# Mutating a nanobody against an Acinetobacter recombinase

A histidine flanked by two isoleucines sits in a loop of the target, a putative shufflon-specific DNA recombinase from the Acinetobacter calcoaceticus/baumannii complex. The binder is a 124-residue nanobody. All structures and effects on binding described here come from computational prediction, not from experiment.

Target sequence: MQKPVKRGDAWRITVRYLGKRYTATRDTASECEQWAAKKLLELQSEQANPEPEKIHISFYALFEQYYQEEGRKMKSARLITQMLKCLKKNWGKLADESIHDLSPALVKQWRDKRLKQVKGATVIREMAMYSSVFDFARKELFLTKENPFKEISKPTAPPPRNQRIYQNHIDAVLAGLDYEWGKVPI

Starting nanobody: QVQLQESGGGLVQAGGSLRLSCAASGRTRIIAIMGWFRQAPGKEREFVAAIPGFVGRTYDADSVKGRFAISRDNAKNTVYLQMNSLKPEDTAVYYCAASNRYSSKYSEFEDPYWGQGTQVTVSS

The predicted pose of the binder on its target:
């Protein structure tokens, strides 16, 4: 473990690990030592469990490939093309990032945001389609072993039929406040 | 971690043909897409053609469509550019490129590895 070295008003430390050098600058010698200890633990952890080699395909490119290989032959082909057309709008930069970067936590964030824009039944349908896209990547392309859309809960099912009469009345009253089906209520 | 070596450039008369090769070495299992770009003197580097590593579909620029064909030999980790009906405006340094990322913007490689380039000169 190298000792911190004073550089002007700051402190610098170097960690050497497996022939490589890592350097940090901090306001105090103690902060340098804390960084170095943490850095060494990180490097030792990475050595014990190296990341596997991965081929990266963007979410949009995967979804487009799914459409070309399977989706255009299905009854839901029109839905698939609409979801593709809106993928960048609904997912932002994540549409262009690797499928390996699409964690269950990010899918949960998308689900919660999407529920503010559309009905729960629509979110369920969209999640099922995205799940099919990831299963295609896993089963047919062998690009991943994970499906993040299967790792999160679906929206709550509609209430039972007997309660639906009450709920439909409540929903109709709320809809009169300029709320439209399938649109973001802003 | 990926090295690319181009070959097959040279001087050719208009209407002629050339075949460029790009051999990949190193961590080739992570290559998601390979392709060709070109740069004429005083111009920006431009996309020519690309081929993803896991599907057979290819992409080409409108300026070369029907004249150039990209292909791949997975056993040799080599990508080829067959250039037919060459024109003087095809004169450029041709660069092989690879990326471990494939996106809908196949004409713009993310964090690409580049070859050193090979000169193609088409005389009138």
């Amino acid at each position: 473990m190298q000792k911190p070295v004073k550089r002007g008003d700051a402190w610098r430390i170097t960690v050497r690990y497996l022939g490589k050098r890592y350097t940090a600058t901090r306001d105090t010698a103690s902060e340098c030592e804390q960084w170095a200890a943490k850095k060494l633990l990180e490097l030792q952890s990475e050595q014990a469990n190296p990341e596997p080699e991965k081929i990266h395909i963007s979410f949009y490119a995967l979804f487009e490939q799914y459409y070309q290989e399977e989706g255009r032959k299905m009854k839901s082909a029109r839905l698939i093309t609409q979801m593709l057309k809106c993928l960048k709008k609904n997912w932002g930069k994540l549409a262009d990032e690797s499928i390996h970067d699409l964690s269950p936590a990010l899918v949960k964030q998308w689900r919660d945001k999407r529920l503010k824009q559309v009905k729960g039944a629509t979110v369920i349908r969209e999640m099922a389609m995205y799940s099919s896209v990831f299963d295609f990547a896993r089963k047919e392309l062998f690009l991943t072993k994970e499906n993040p859309f299967k790792e999160i809960s679906k929206p709550t099912a509609p209430p039972p039929r007997n309660q639906r009469i009450y709920q439909n009345h409540i929903d109709a009253v709320l809809a009169g406040l300029d709320y439209e089906w399938g649109k973001v209520p802003i | 971690q990926v090295q690319l070596q181009e070959s097959g450039g040279g001087l050719v008369q208009a209407g002629g043909s050339l075949r460029l090769s790009c051999a990949a070495s190193g961590r080739t299992r992570i290559i998601a897409i390979m392709g060709w770009f070109r740069q004429a003197p005083g111009k920006e580097r431009e996309f020519v053609a690309a081929i993803p590593g896991f599907v057979g579909r290819t992409y080409d620029a409108d300026s070369v469509k029907g004249r150039f064909a990209i292909s791949r030999d997975n056993a040799k980790n080599t990508v080829y550019l067959q250039m037919n009906s060459l024109k003087p405006e095809d004169t450029a340094v041709y660069y092989c490129a690879a990326s471990n990322r494939y996106s809908s913007k196949y004409s713009e490689f993310e964090d690409p590895y580049w070859g050193q380039g090979t000169q193609v000169t088409v005389s009138s």

Numbering runs sequentially along each chain, without an antibody scheme. Each mutant is made from the best design so far, initially the starting nanobody, which cannot be placed reliably on the target.

1. Carrying lysine in place of Tyr102 in CDR3, the binder is predicted to interact more weakly than the starting design. An aromatic ring gives way to a flexible, charged chain, but neither version docks convincingly, so contacts cannot explain the loss. Tyr102 stays.

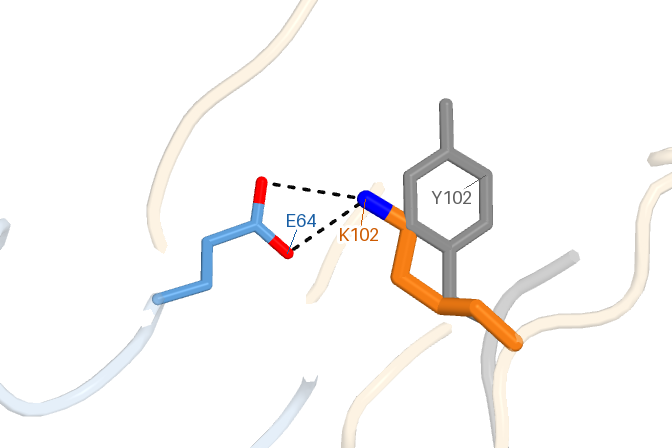
Lysine in place of Tyr102 with target Glu64, showing the old side chain in gray, the new in orange and the target residue in blue. Dashes in these pictures mark polar contacts in a single prediction; the discussion ignores those that don't recur across predictions.

2. Prediction puts histidine in place of Arg27 in CDR1 level with the starting design. The histidine only grazes target Glu53, apparently too lightly to matter, and the mutation is not kept.

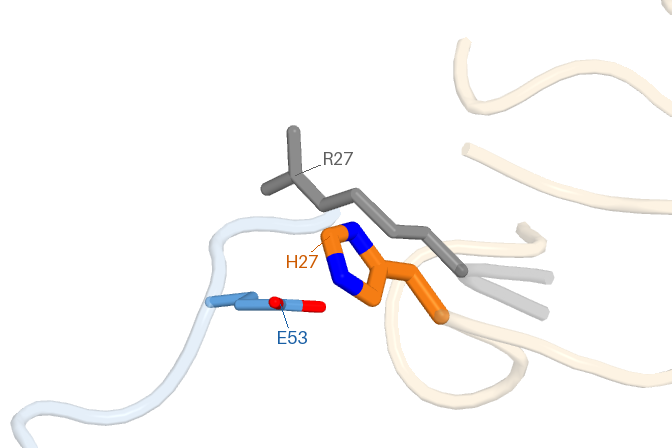
Histidine in place of Arg27, with target Glu53.

3. The mutant with glycine in place of Val55 in CDR2 is expected to associate about as readily as the starting design. With or without the small hydrophobic side chain, the binder's placement is uncertain. Val55 remains.

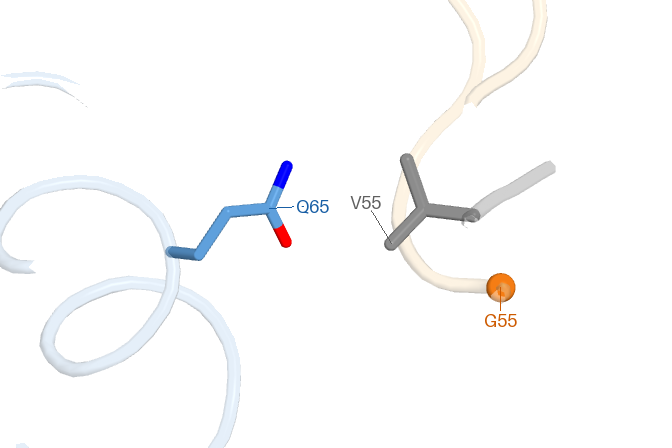
Glycine in place of Val55, with target Gln65.

4. With proline in place of Ala32 in CDR1, the modelled binder grips less tightly. Proline restricts the backbone and removes an amide hydrogen, which may disturb the loop, though there is no trustworthy complex in which to check this. Ala32 stays.

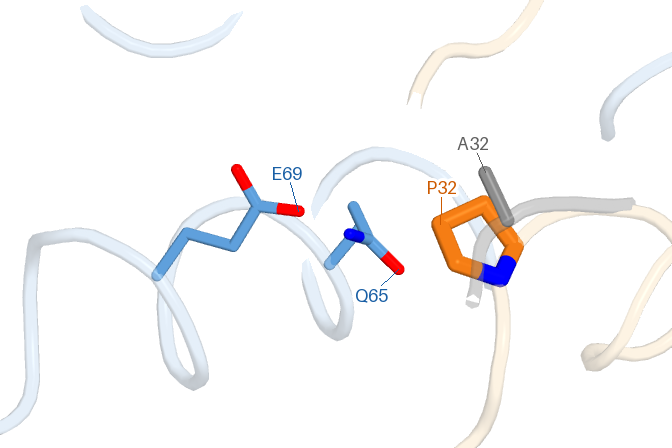
Proline in place of Ala32, with target Gln65 and Glu69.

5. With asparagine in place of Gly56 in CDR2, the predicted grip is tighter than before. The binder now has a definite position, yet Asn56 makes no consistent contact with the target. The benefit may be indirect, perhaps because replacing glycine makes the loop less flexible. This mutation is carried forward.

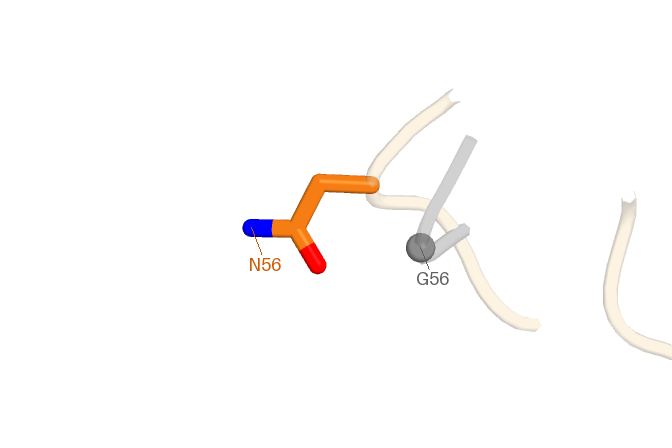
Asparagine in place of Gly56, with no target residue near enough to draw.

6. Carrying threonine in place of Arg57 in CDR2, the binder forms a stronger computed interaction than the best design so far. Both side chains hydrogen-bond to Gln65 on a target helix, but the shorter threonine may do so at less cost in flexibility. Binder Tyr102 also gains packing and a hydrogen bond with that glutamine, and binder Glu44 gains a salt bridge to target Arg7. Thr57 is kept.

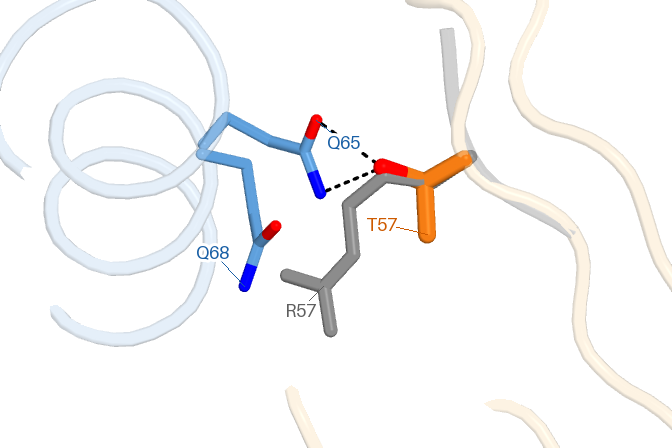
Threonine in place of Arg57, with target Gln65 and Gln68.

7. Tryptophan in place of Tyr59 in CDR2 comes out about level with the best design so far in predicted binding. Tyrosine brushes target Glu64 and Gln65, and tryptophan brushes only Gln65, while binder Tyr102 loses its packing against target Ala61. The larger ring seems to find nothing useful at this edge of the interface, and Tyr59 stays.

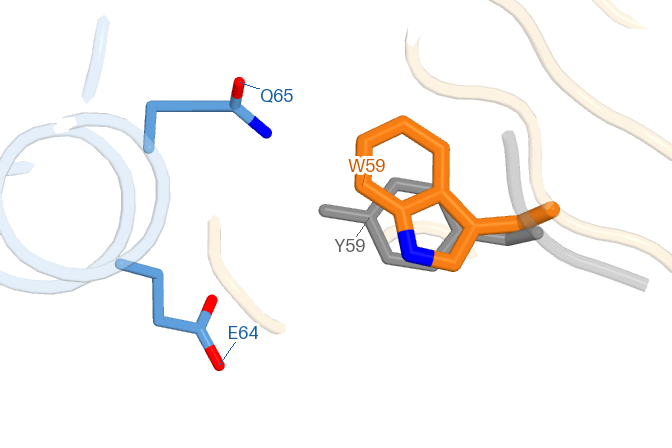
Tryptophan in place of Tyr59, with target Glu64 and Gln65.

8. The mutant with glycine in place of Arg101 in CDR3 is predicted to associate less readily. Arginine lies against target His56 and forms a salt bridge with target Glu42, although it sits near the like charge of target Lys39. Glycine hardly reaches the histidine. New contacts appear with target Ile55 and Glu69, but binder Thr57 loses its hydrogen bond, and binder Glu44 and Lys105 lose their salt bridges. The position probably needs a side chain with enough bulk to pack, and glycine is dropped.

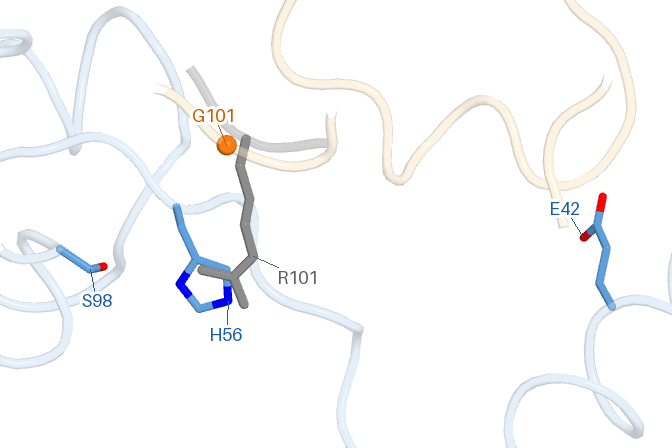
Glycine in place of Arg101, with target Glu42, His56 and Ser98.

9. With threonine in place of Glu108 in CDR3, the binder is expected to hold the target less tightly. Glutamate pairs with target Arg12 and rests on target Thr25, whereas the short, neutral threonine keeps no stable contact. Binder Glu110 also lets go of target Trp35. These losses plausibly account for the decline, and Glu108 stays.

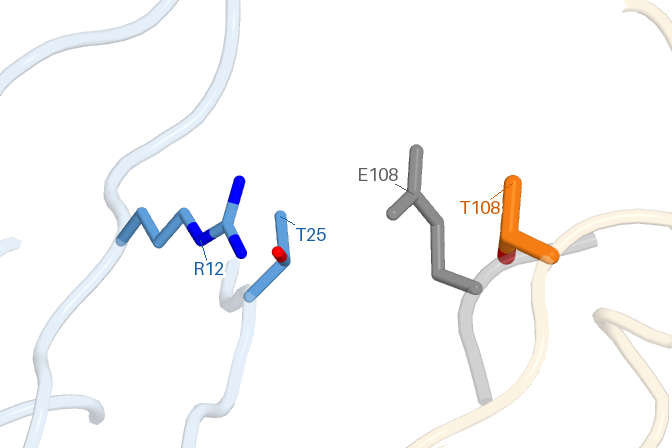
Threonine in place of Glu108, with target Arg12 and Thr25.

10. With tyrosine in place of Phe54 in CDR2, the modelled grip is far looser than before. Phenylalanine nestles among target Ile57, Leu141 and Leu143, and with one added hydroxyl the binder no longer docks reliably. Most likely this hydrophobic patch offers the hydroxyl no partner to replace the water it must shed. Phe54 is retained.

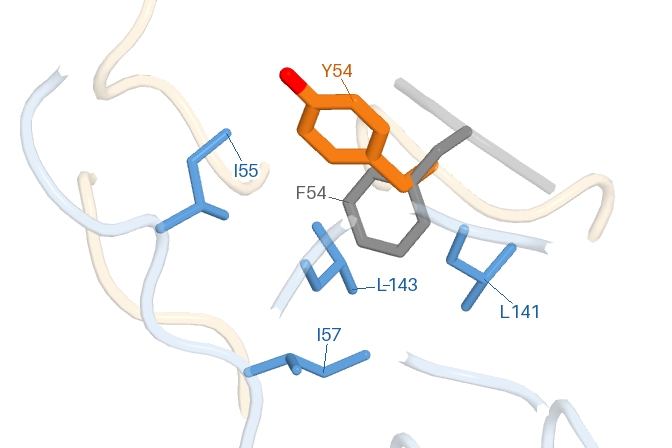
Tyrosine in place of Phe54, with target Ile55, Ile57, Leu141 and Leu143.

11. Carrying methionine in place of Ile31 in CDR1, the binder has a much weaker predicted interaction. Isoleucine only skims target Ile55, and methionine finds no lasting contact, but the binder as a whole shifts. Target Glu53 loses a salt bridge with binder Arg27 and packing with binder Ile30, gaining a hydrogen bond from binder Asn100. The salt bridge from binder Glu44 also goes. Ile31 may support the shape of its loop, and it stays.

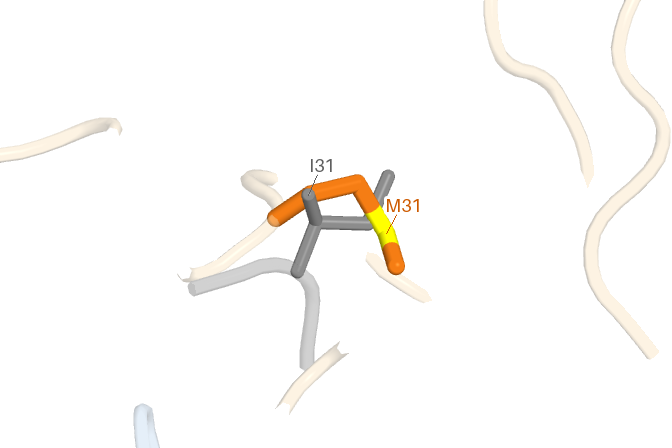
Methionine in place of Ile31, with no target residue close enough to show.

12. Prediction puts phenylalanine in place of Ile31 far below the best design so far. The light touch on target Ile55 gives way to a complex with no dependable arrangement. Since both methionine and phenylalanine are hydrophobic, isoleucine's compact, branched shape is probably what counts. The mutation is discarded.

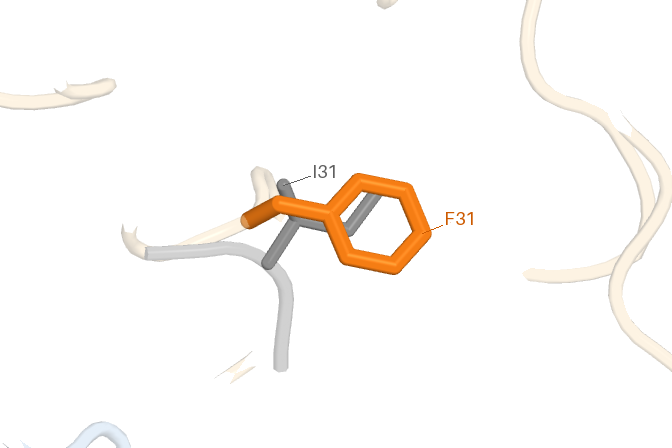
Phenylalanine in place of Ile31, with no target residue within drawing range.

13. The mutant with leucine in place of Thr57 is computed to associate far less readily. Leucine's side chain cannot make the hydrogen bond to target Gln65 that both threonine and arginine provide, and the docking becomes uncertain. This suggests that the position needs a polar group. Thr57 stays.

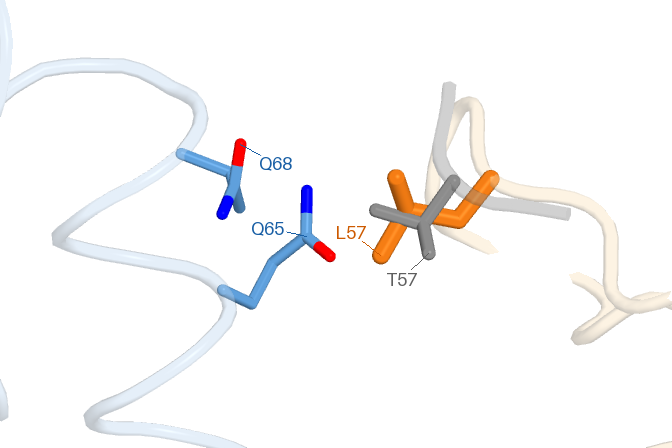
Leucine in place of Thr57, with target Gln65 and Gln68.

14. With asparagine in place of Lys105 in CDR3, the modelled binder grips less tightly. Lysine lies along target Thr25 and Arg26 and forms a salt bridge with target Asp27. Asparagine sustains none of this, presumably for lack of reach and charge. Binder Glu108 loses its contacts with target Arg12 and Thr25, and binder Glu44 loses its salt bridge, so no single contact can take the blame. Lys105 remains.

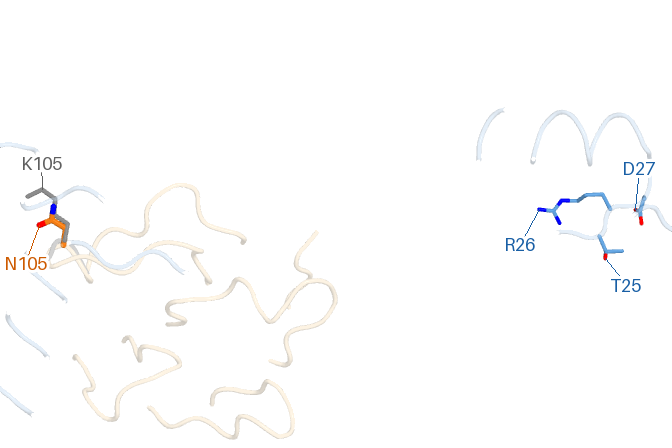
Asparagine in place of Lys105, with target Thr25, Arg26 and Asp27.

15. With lysine in place of Ser103 in CDR3, the predicted grip is looser than before. Serine lightly touches target Ser58 and Ala61, while lysine hydrogen-bonds to the backbone of target Asp96. However, binder Asn100 loses its bond to the backbone of target Lys54, and binder Glu44 and Lys105 lose their salt bridges. A long side chain may crowd the loop here, and the mutation is dropped.

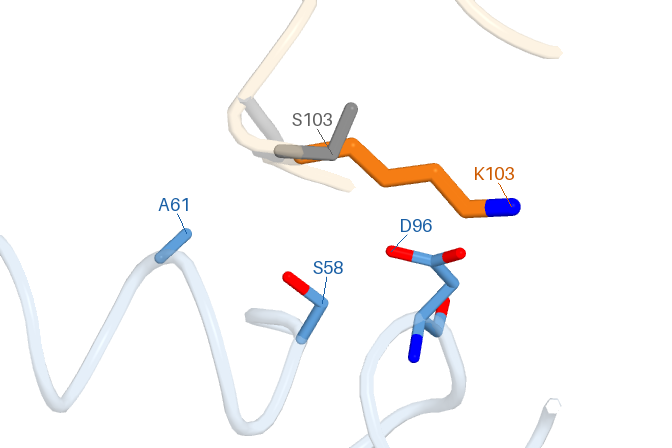
Lysine in place of Ser103, with target Ser58, Ala61 and Asp96.

16. Carrying phenylalanine in place of Arg101, the binder is predicted to interact more strongly than the best design so far. Where arginine packs only against target His56, the ring meets target His56, Ile57, Ser58, Glu97 and Ser98, and it brings no positive charge near target Lys39. Binder Phe54 also gains contact with target Ile55. The broader packing apparently outweighs losing the salt bridges of binder Arg101, Glu44 and Lys105, along with the bond from binder Asn100 to target Lys54. Phe101 is carried forward.

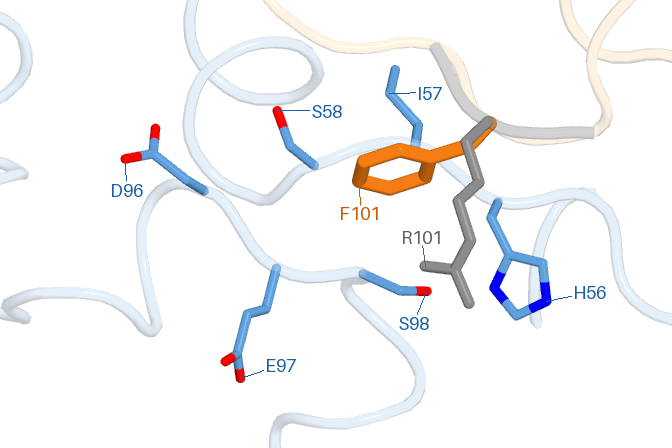
Phenylalanine in place of Arg101, with target His56, Ile57, Ser58, Asp96, Glu97 and Ser98.

17. Glycine in place of Ser103 comes out above the best design so far in predicted binding. Like serine, glycine only grazes target Ser58 and Ala61. The difference is next door, where binder Ser104 gains hydrogen bonds to target Ser58 and Asp96, including one from its backbone to Ser58. Glycine probably gives the loop the room or freedom to seat this neighbour, and it is kept.

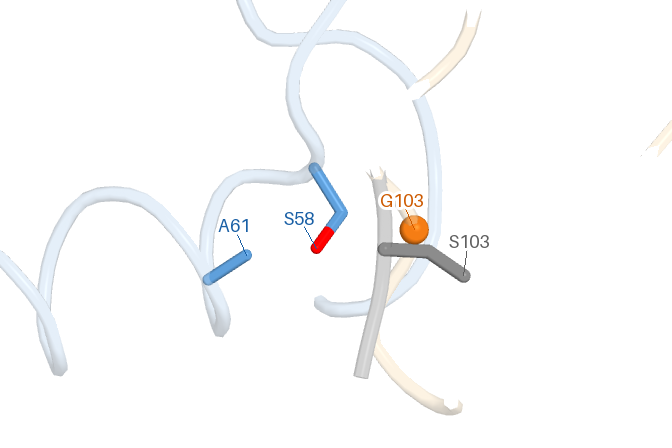
Glycine in place of Ser103, with target Ser58 and Ala61.

The best design overall has asparagine in place of Gly56, threonine in place of Arg57, phenylalanine in place of Arg101 and glycine in place of Ser103. It is predicted to bind far better than the starting nanobody, and its interface is modelled with confidence.

Final nanobody: QVQLQESGGGLVQAGGSLRLSCAASGRTRIIAIMGWFRQAPGKEREFVAAIPGFVNTTYDADSVKGRFAISRDNAKNTVYLQMNSLKPEDTAVYYCAASNFYGSKYSEFEDPYWGQGTQVTVSS

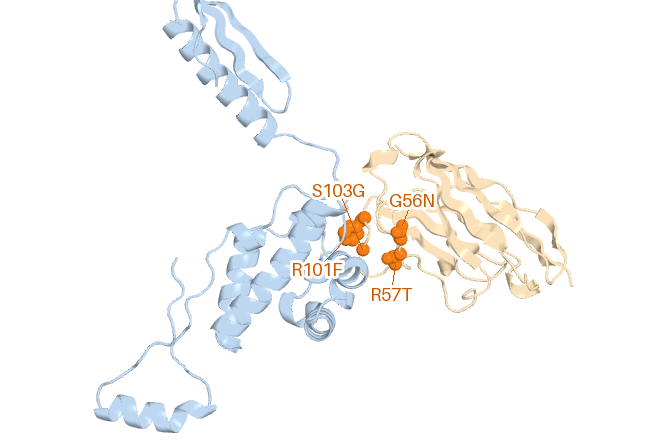
The whole final complex, with the target in pale blue, the binder in pale orange and side chains that differ from the start as orange spheres.

The predictions favor a binder whose CDR3 pairs with the target's histidine-bearing loop, backbone to backbone: binder Asn100 with target His56, and binder Tyr102 with target His56 and Ser58. Around this pairing, they favor phenylalanine at binder position 101 for broad packing and tyrosine at 102 against target Ile57, Ala61 and Gln65. Glycine suits position 103, beside a Ser104 that bonds to target Ser58 and Asp96 and rests on target Tyr60.

In CDR2, they favor a nonpolar ring at 54 against target Ile55, Ile57, Leu141 and Leu143, with binder Val55 packing alongside. They also prefer asparagine to glycine at 56, and a short hydrogen-bonding partner for target Gln65 at 57. In CDR1, binder Arg27 and Ile30 engage target Glu53, and isoleucine is the preferred residue at 31.

The changes most to avoid in the binder are a hydroxyl on the ring at 54, leucine at 57, and methionine or phenylalanine at 31. Proline at 32, glycine at 101 and lysine at 102 or 103 carry smaller predicted penalties. So do short neutral residues at 105 and 108 in the design where they are tried, although neither position is among the final contacts. On balance, the predictions favor close packing and well-placed hydrogen bonds around target His56, even at the expense of outlying salt bridges.